# Nanobody design against a surface antigen domain-containing protein

The starting design is a 118-residue nanobody (VHH) with no confidently predicted pose on its target, a surface antigen domain-containing protein. All structures and outcomes here are computed, not measured: each sequence change is judged by how a structure prediction model rates the interface.

Target sequence: MSFEKPKNALLTRCVRAMSPLLLLTGMTAAQASNLNFLNDTPMSYIKKPDMDSIKVALTDVLNTKKDGETTQWTNKGTGNSVKIDAAMTPESTSHEGSKTCRNVAVVLSAKGQSMNLHPRFCGTGKTDWALQKR

Starting nanobody: QVKLEESGGGLVQAGGSLRLSCAASGRTDSILAVGWFRQTPGKERELVAAIFWLLDVTHYADSVKGRFTISRDNAKSTVYLQMNSLKPEDTAVYYCAARPFGSSPLYWGPGTQVTVSS

The predicted pose of the binder on its target:
């Protein structure tokens, strides 16, 4: 008998049972579109004034600190309500023609989390340090 | 403002390789991170890989780990996606996107088509 469709009642139940799960999938896609995985790292709290401040401190480290010497930085006075700290330690220094290159260990901390960073910088004077690719 | 421009897409056979480039111009000193996303018709964009602009911190989707590598050349203001061992399911429009400091909307490139044939 062609107009009896008991399968529709079962499909209707499956659709109702799955409705809460379908709503959750939309939230996952939105997170990926916004690079939300960054929200759980100290980098996610950095604002432009913090970055400007740490660049000044890092330039001083690159110009004046020995390999193995650790300098502490904090974002006090930048207007960011989240406290951010960095420990910066030059690891190695090399001379490549007219350029000096330095690897620097940076331990960046915020909100009870930390991350370890190992940027490399090269420059010829005290104001031209440029981040290198690794 | 940041402007992004992808290149390097095209047609490639399964098992082959492509390298995508994302060149950034404008206020590139305002960028925190760059990501590669991909989209097939009828689906949402999905994150493929991301890198912090100034750092060596990377992230990959599980579906591309071990096959794709994200890298940067900050002197050229460019982020690369090296895609190896390509599969037909990697076929998509690939977009680069930049996340600025302090955050708000991502800056998006116009996209580049990658087609992987069997």
């Amino acid at each position: 008998m062609s107009f009896e469709k008991p399968k529709n009642a079962l499909l209707t139940r499956c659709v109702r049972a799955m409705s809460p799960l379908l709503l959750l999938t939309g939230m996952t896609a939105a997170q990926a579109s916004n690079l939300n995985f960054l929200n759980d790292t100290p980098m996610s709290y950095i604002k432009k004034p913090d970055m400007d401040s740490i660049k000044v401190a890092l330039t001083d480290v690159l110009n004046t600190k020995k390999d193995g010497e650790t300098t502490q930085w904090t974002n006090k006075g930048t207007g960011n309500s989240v406290k951010i700290d960095a420990a910066m330690t030059p690891e190695s220094t090399s001379h490549e023609g007219s350029k000096t290159c330095r690897n620097v260990a940076v331990v960046l901390s915020a909100k009870g989390q930390s991350m370890n960073l190992h940027p490399r910088f090269c420059g010829t004077g005290k104001t031209d340090w440029a981040l290198q690719k690794r | 403002q940041v402007k992004l421009e992808e290149s390097g897409g095209g047609l490639v056979q399964a098992g082959g390789s492509l390298r995508l480039s994302c060149a950034a111009s404008g206020r590139t000193d305002s960028i925190l991170a760059v990501g590669w996303f991909r989209q097939t018709p009828g689906k949402e964009r999905e994150l493929v890989a991301a890198i912090f602009w100034l750092l060596d911190v990377t992230h990959y989707a599980d579906s591309v780990k071990g096959r794709f590598t994200i890298s940067r050349d900050n002197a050229k203001s460019t982020v690369y996606l090296q895609m190896n061992s390509l599969k037909p399911e990697d076929t998509a429009v690939y977009y680069c996107a930049a996340r600025p400091f302090g955050s708000s909307p991502l800056y998006w490139g116009p996209g580049t088509q990658v087609t992987v044939s069997s």

Numbering is sequential along each chain and follows no antibody scheme. Each step is made on, and compared with, the best design so far, called the reference.

Step 1. Phe101Gly, in CDR3, gives a large predicted gain and becomes the reference. The nanobody now has a pose, although Gly101 makes no steady contact with the target. The effect is probably indirect: glycine may remove obstructing bulk or let the loop bend differently.

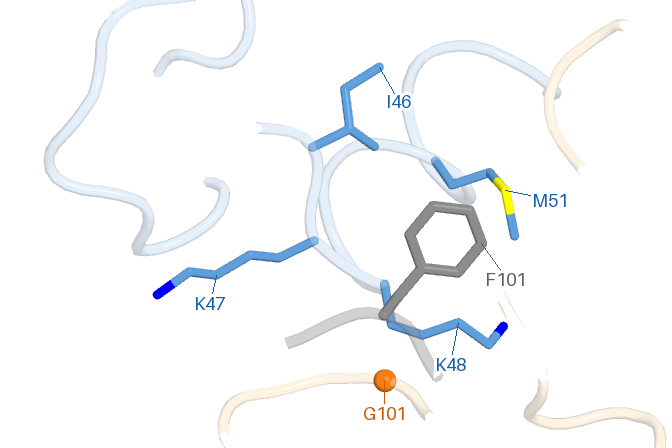
Phe101Gly with target Ile46, Lys47, Lys48 and Met51; in close-ups the old side chain is gray, the new one orange and the target's residues blue. Each close-up shows one of several predicted models, with close polar atoms joined by dashes; only those that persist from model to model count as bonds in the text.

Step 2. Leu32Gln, in CDR1, is predicted to be neutral and is not kept. Leucine lies against target Lys47, Lys48 and Met51, whereas glutamine retains only Lys47. The pose shifts and binder Arg99 gains a hydrogen bond to target Asn39, which may offset the lost packing.

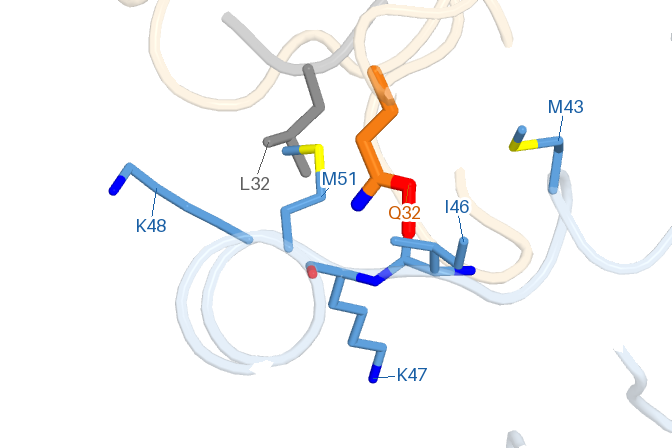
Leu32Gln with target Met43, Ile46, Lys47, Lys48 and Met51.

Step 3. With Ser30Asp, in CDR1, predicted affinity rises, and the substitution is carried forward. Neither side chain touches the target steadily, so direct contacts do not explain this, though a negative charge may suit nearby target Lys48. In the shifted pose, binder Ala33, Phe37 and Leu106 gather on the target's Phe37.

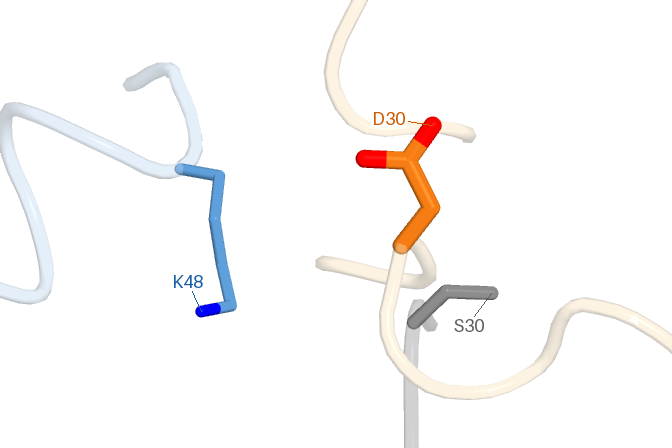
Ser30Asp with target Lys48.

Step 4. Leu32Asn in CDR1 and Asp56Trp in CDR2 together rank about the same as the reference, which stays. Asn32 trades leucine's packing for hydrogen bonds to the backbone of target Ser44 and Ile46. Trp56 rests on target Leu131, as aspartate does. The pose moves, and opposing effects could be hidden within the pair.

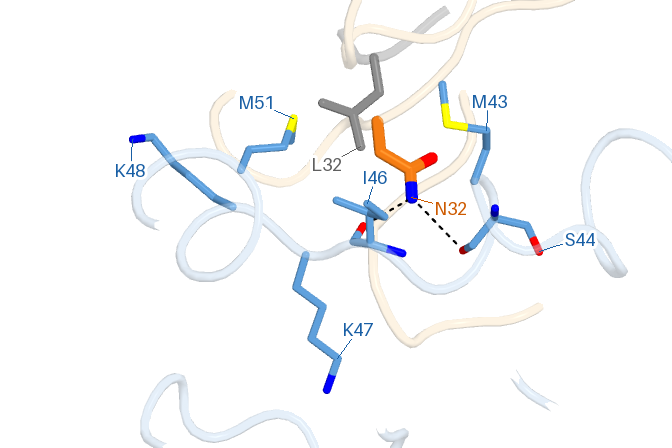
Leu32Asn with target Met43, Ser44, Ile46, Lys47, Lys48 and Met51.

Step 5. Val57Pro, in CDR2, is predicted to be deleterious and is dropped. Valine bridges target Met43 and Leu117; proline keeps only Leu117. The pose also shifts, taking binder Leu32 off target Lys47 and Met51, perhaps because proline constrains the CDR2 backbone.

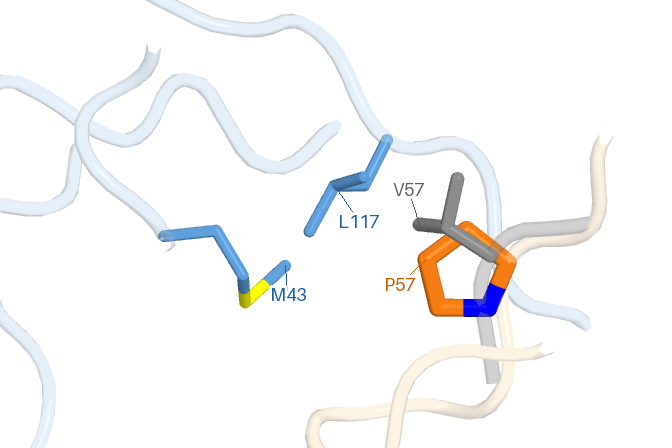
Val57Pro with target Met43 and Leu117, the old binder laid onto the new pose.

Step 6. The design carrying Leu32Asn and Ala33Leu, both in CDR1, is predicted to bind more tightly and becomes the reference. Asn32 again gives up leucine's packing and hydrogen-bonds to the backbone of target Ile46. Ala33 touches target Phe37, while the longer Leu33 meets Leu38, a good hydrophobic match. The new pose also brings binder Asp29 and Asp30 against target Lys48. Neither substitution is tested alone, so the gain belongs to the pair.

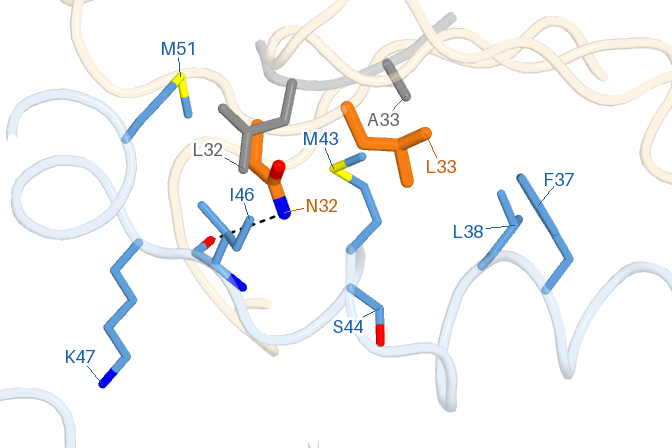
Leu32Asn and Ala33Leu with target Phe37, Leu38, Met43, Ser44, Ile46, Lys47 and Met51.

Step 7. Asn32Phe, in CDR1, makes predicted affinity fall sharply and is discarded. The ring packs against target Lys47, Lys48 and Met51 but cannot replace the hydrogen bond to Ile46. Binder Asp29 and Asp30 both leave target Lys48 as the pose shifts. In this reference, a small polar side chain seems to seat CDR1 better than a bulky hydrophobic one.

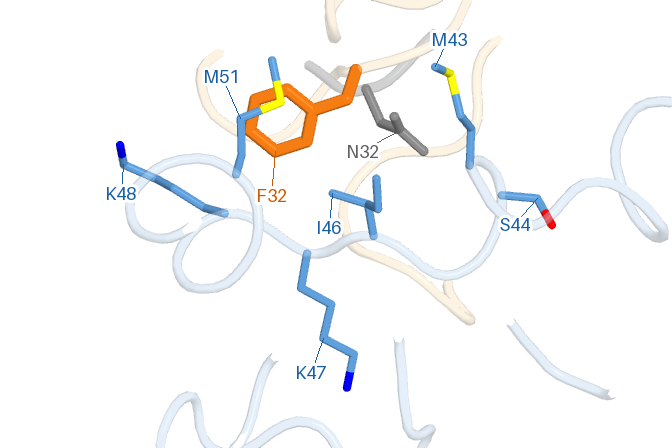
Asn32Phe with target Met43, Ser44, Ile46, Lys47, Lys48 and Met51.

Step 8. Asn32Leu (CDR1), Phe52Trp (CDR2) and Gly101Phe (CDR3) together rank far worse, and none is kept. Leu32 loses the backbone hydrogen bond and lies on target Met43. Phe52 contacts target Phe37, Met43 and Ser44, whereas Trp52 contacts Leu38 and Met43. Unlike glycine, Phe101 packs along target Ile46, Lys47, Lys48 and Met51. The added bulk may force the accompanying change of pose, but no single substitution can be blamed.

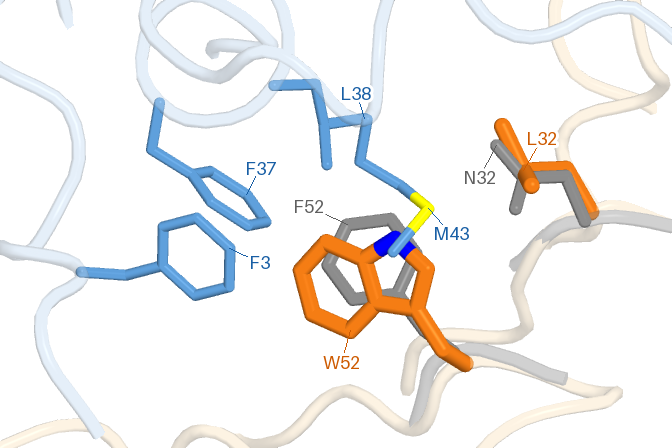
Phe52Trp and Asn32Leu with target Phe3, Phe37, Leu38 and Met43, the old binder laid onto the new pose.

Step 9. Leu54Pro with Leu55Ile, both in CDR2, brings a large predicted loss, so the reference stands. Leu54 reaches into a largely hydrophobic helical patch formed by target Met43, Met51, Ile54 and Lys55; proline reaches only Met51. Position 55 moves from target Pro119 to Leu131 as the pose shifts. Vacating the patch is a plausible cause, though the pair does not isolate it.

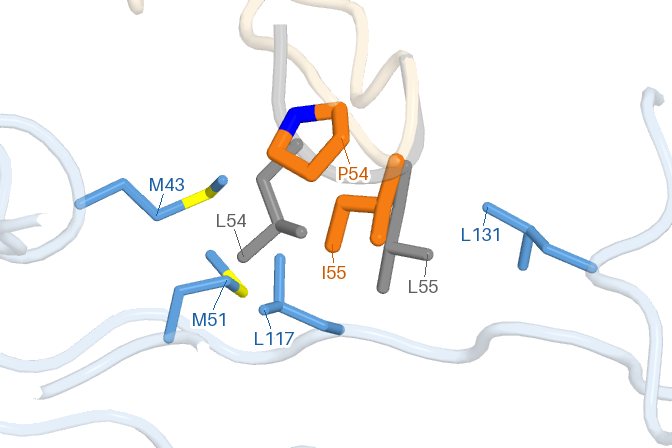
Leu54Pro and Leu55Ile with target Met43, Met51, Leu117 and Leu131, the old binder laid onto the new pose.

Step 10. Thr58Trp, in CDR2, is predicted to bind more weakly and is set aside. Threonine only grazes target Phe37, while tryptophan lies against Arg134. Aromatic rings often pair well with arginine, but here that apparently fails to make up for losses nearby: binder Trp53 leaves target Met51, and binder His59 loses its hydrogen bond to target Asn34.

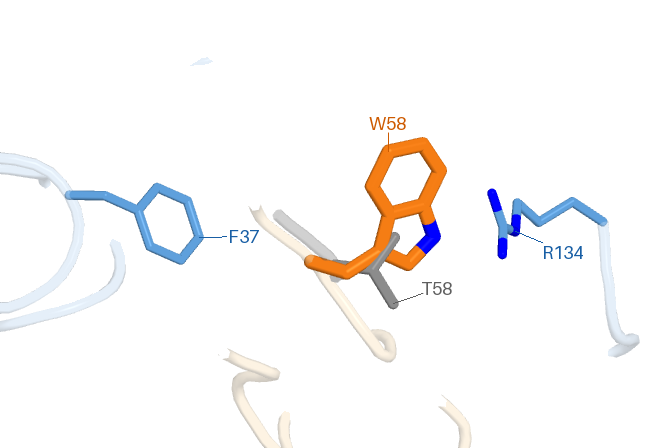
Thr58Trp with target Phe37 and Arg134.

Step 11. Val34Thr in CDR1 with Val57Pro in CDR2 ranks worse and is not retained. Position 34 has no steady target contact in either form. This time Pro57 keeps target Met43 and Leu117 and adds Met115, so its own contacts do not explain the loss. Both designs with Pro57 rank worse, which suggests a backbone cost, although Thr34 may contribute here.

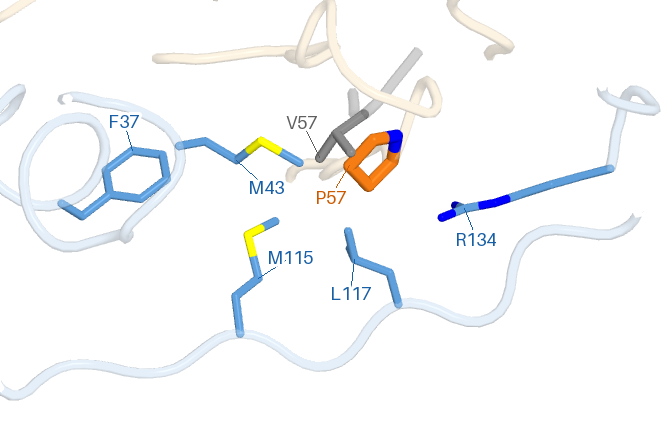
Val57Pro with target Phe37, Met43, Met115, Leu117 and Arg134.

Step 12. Leu54Val, in CDR2, is predicted to be strongly deleterious and is dropped. Valine still touches target Met43 and Met51 and adds Ile46, but falls short of Ile54 and Lys55. Since both side chains are hydrophobic, reach appears to matter here, consistent with step 9.

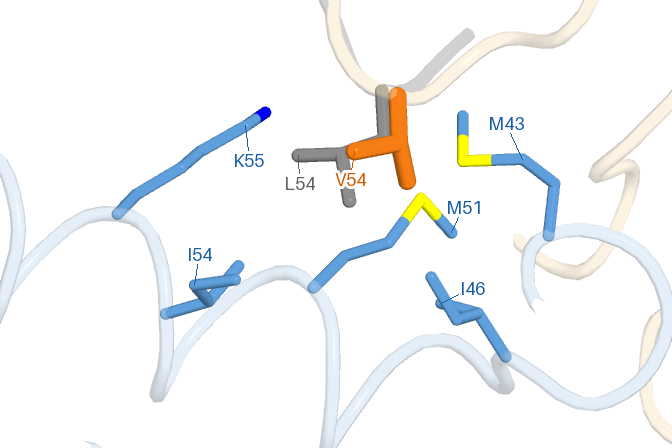
Leu54Val with target Met43, Ile46, Met51, Ile54 and Lys55.

Step 13. Predicted affinity falls steeply with Phe52Ile, in CDR2, leaving the reference unchanged. Isoleucine keeps target Met43 but exchanges Phe37 and Ser44 for Leu38, and in the altered pose binder Leu54 loses target Ile54. Tryptophan makes the same exchange in step 8, so phenylalanine's particular size and flat shape probably suit this spot.

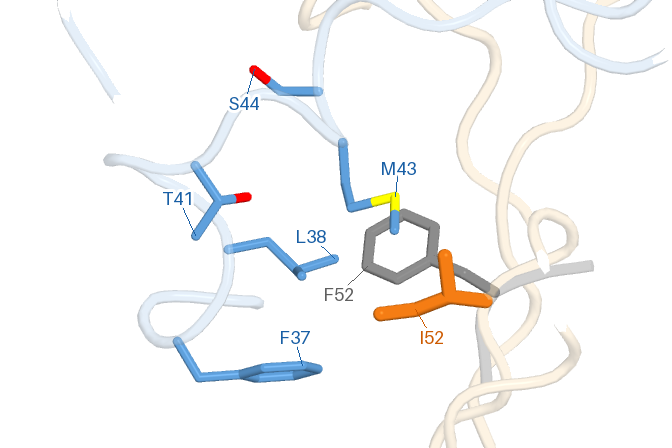
Phe52Ile with target Phe37, Leu38, Thr41, Met43 and Ser44.

Step 14. His59Leu in CDR2, with Arg99Tyr and Gly102Asn in CDR3, yields a predicted gain, and all three are carried forward. Leu59 gives up histidine's hydrogen bond and packing with target Asn34 but stays on Phe37. Arg99 hydrogen-bonds to target Asn39 and the Leu38 backbone; Tyr99 instead packs against Leu38 and Ser44 and bonds to the Ser44 backbone. Gly102 only brushes target Ser44, Ile46 and Lys47, whereas Asn102 pairs backbone to backbone with Ser44, packs on Tyr45 and Lys47, and hydrogen-bonds to Asn80. The pose shifts and CDR3 appears better anchored, but individual contributions cannot be separated.

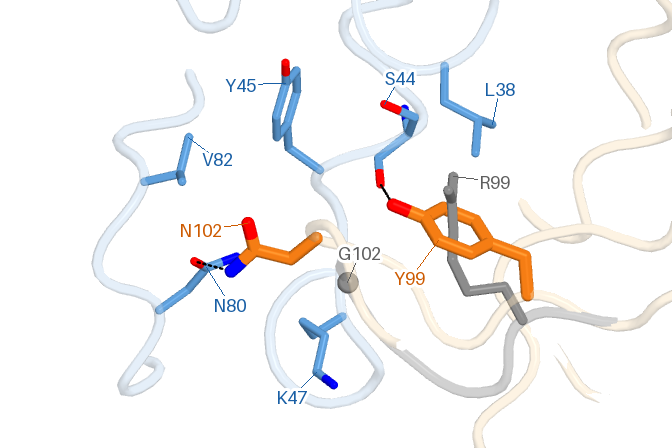
Gly102Asn and Arg99Tyr with target Leu38, Ser44, Tyr45, Lys47, Asn80 and Val82, the old binder laid onto the new pose.

Step 15. Leu54Trp, in CDR2, leaves predicted affinity essentially unchanged and is not adopted. Tryptophan keeps leucine's contacts with target Met43, Met51, Ile54 and Lys55 and adds Ile46 and Leu108. The patch seems to tolerate a larger side chain without rewarding it.

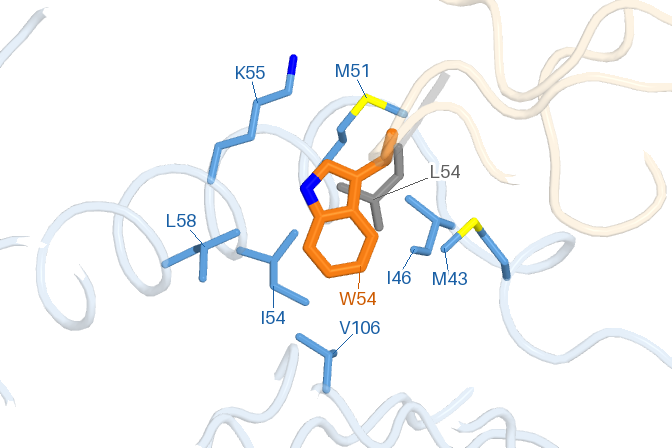
Leu54Trp with target Met43, Ile46, Met51, Ile54, Lys55, Leu58 and Val106.

The best design overall is that of step 14, which ranks far better than the start and has a confidently predicted interface. It carries Ser30Asp, Leu32Asn, Ala33Leu, His59Leu, Arg99Tyr, Phe101Gly and Gly102Asn.

Final nanobody: QVKLEESGGGLVQAGGSLRLSCAASGRTDDINLVGWFRQTPGKERELVAAIFWLLDVTLYADSVKGRFTISRDNAKSTVYLQMNSLKPEDTAVYYCAAYPGNSSPLYWGPGTQVTVSS

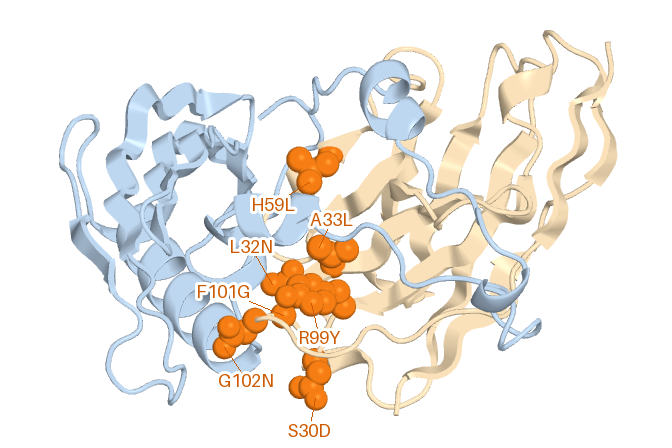
The whole final complex, with the target pale blue, the binder pale orange and side chains that differ from the start as orange spheres.

Against this target, the predictions favor a hydrophobic CDR2: phenylalanine at 52 beside target Met43, a side chain with at least leucine's reach at 54 for the Met51–Ile54 patch, and valine at 57 across Met43 and Leu117. Binder Phe37, Leu47 and Leu59 cover the target's Phe37 in the final model.

They also favor hydrogen bonds to the exposed backbone of target Met43, Ser44 and Ile46, supplied by binder Asn32, Tyr99 and Asn102, although each was introduced alongside other substitutions. Glycine at binder position 101 and aspartate at 30 are each predicted to help without a steady contact in the final model.

The predictions argue against phenylalanine at binder positions 32 and 101, isoleucine at 52, short side chains at 54, proline at 57 and tryptophan at 58. Extra bulk that merely adds contacts is not enough for a predicted gain.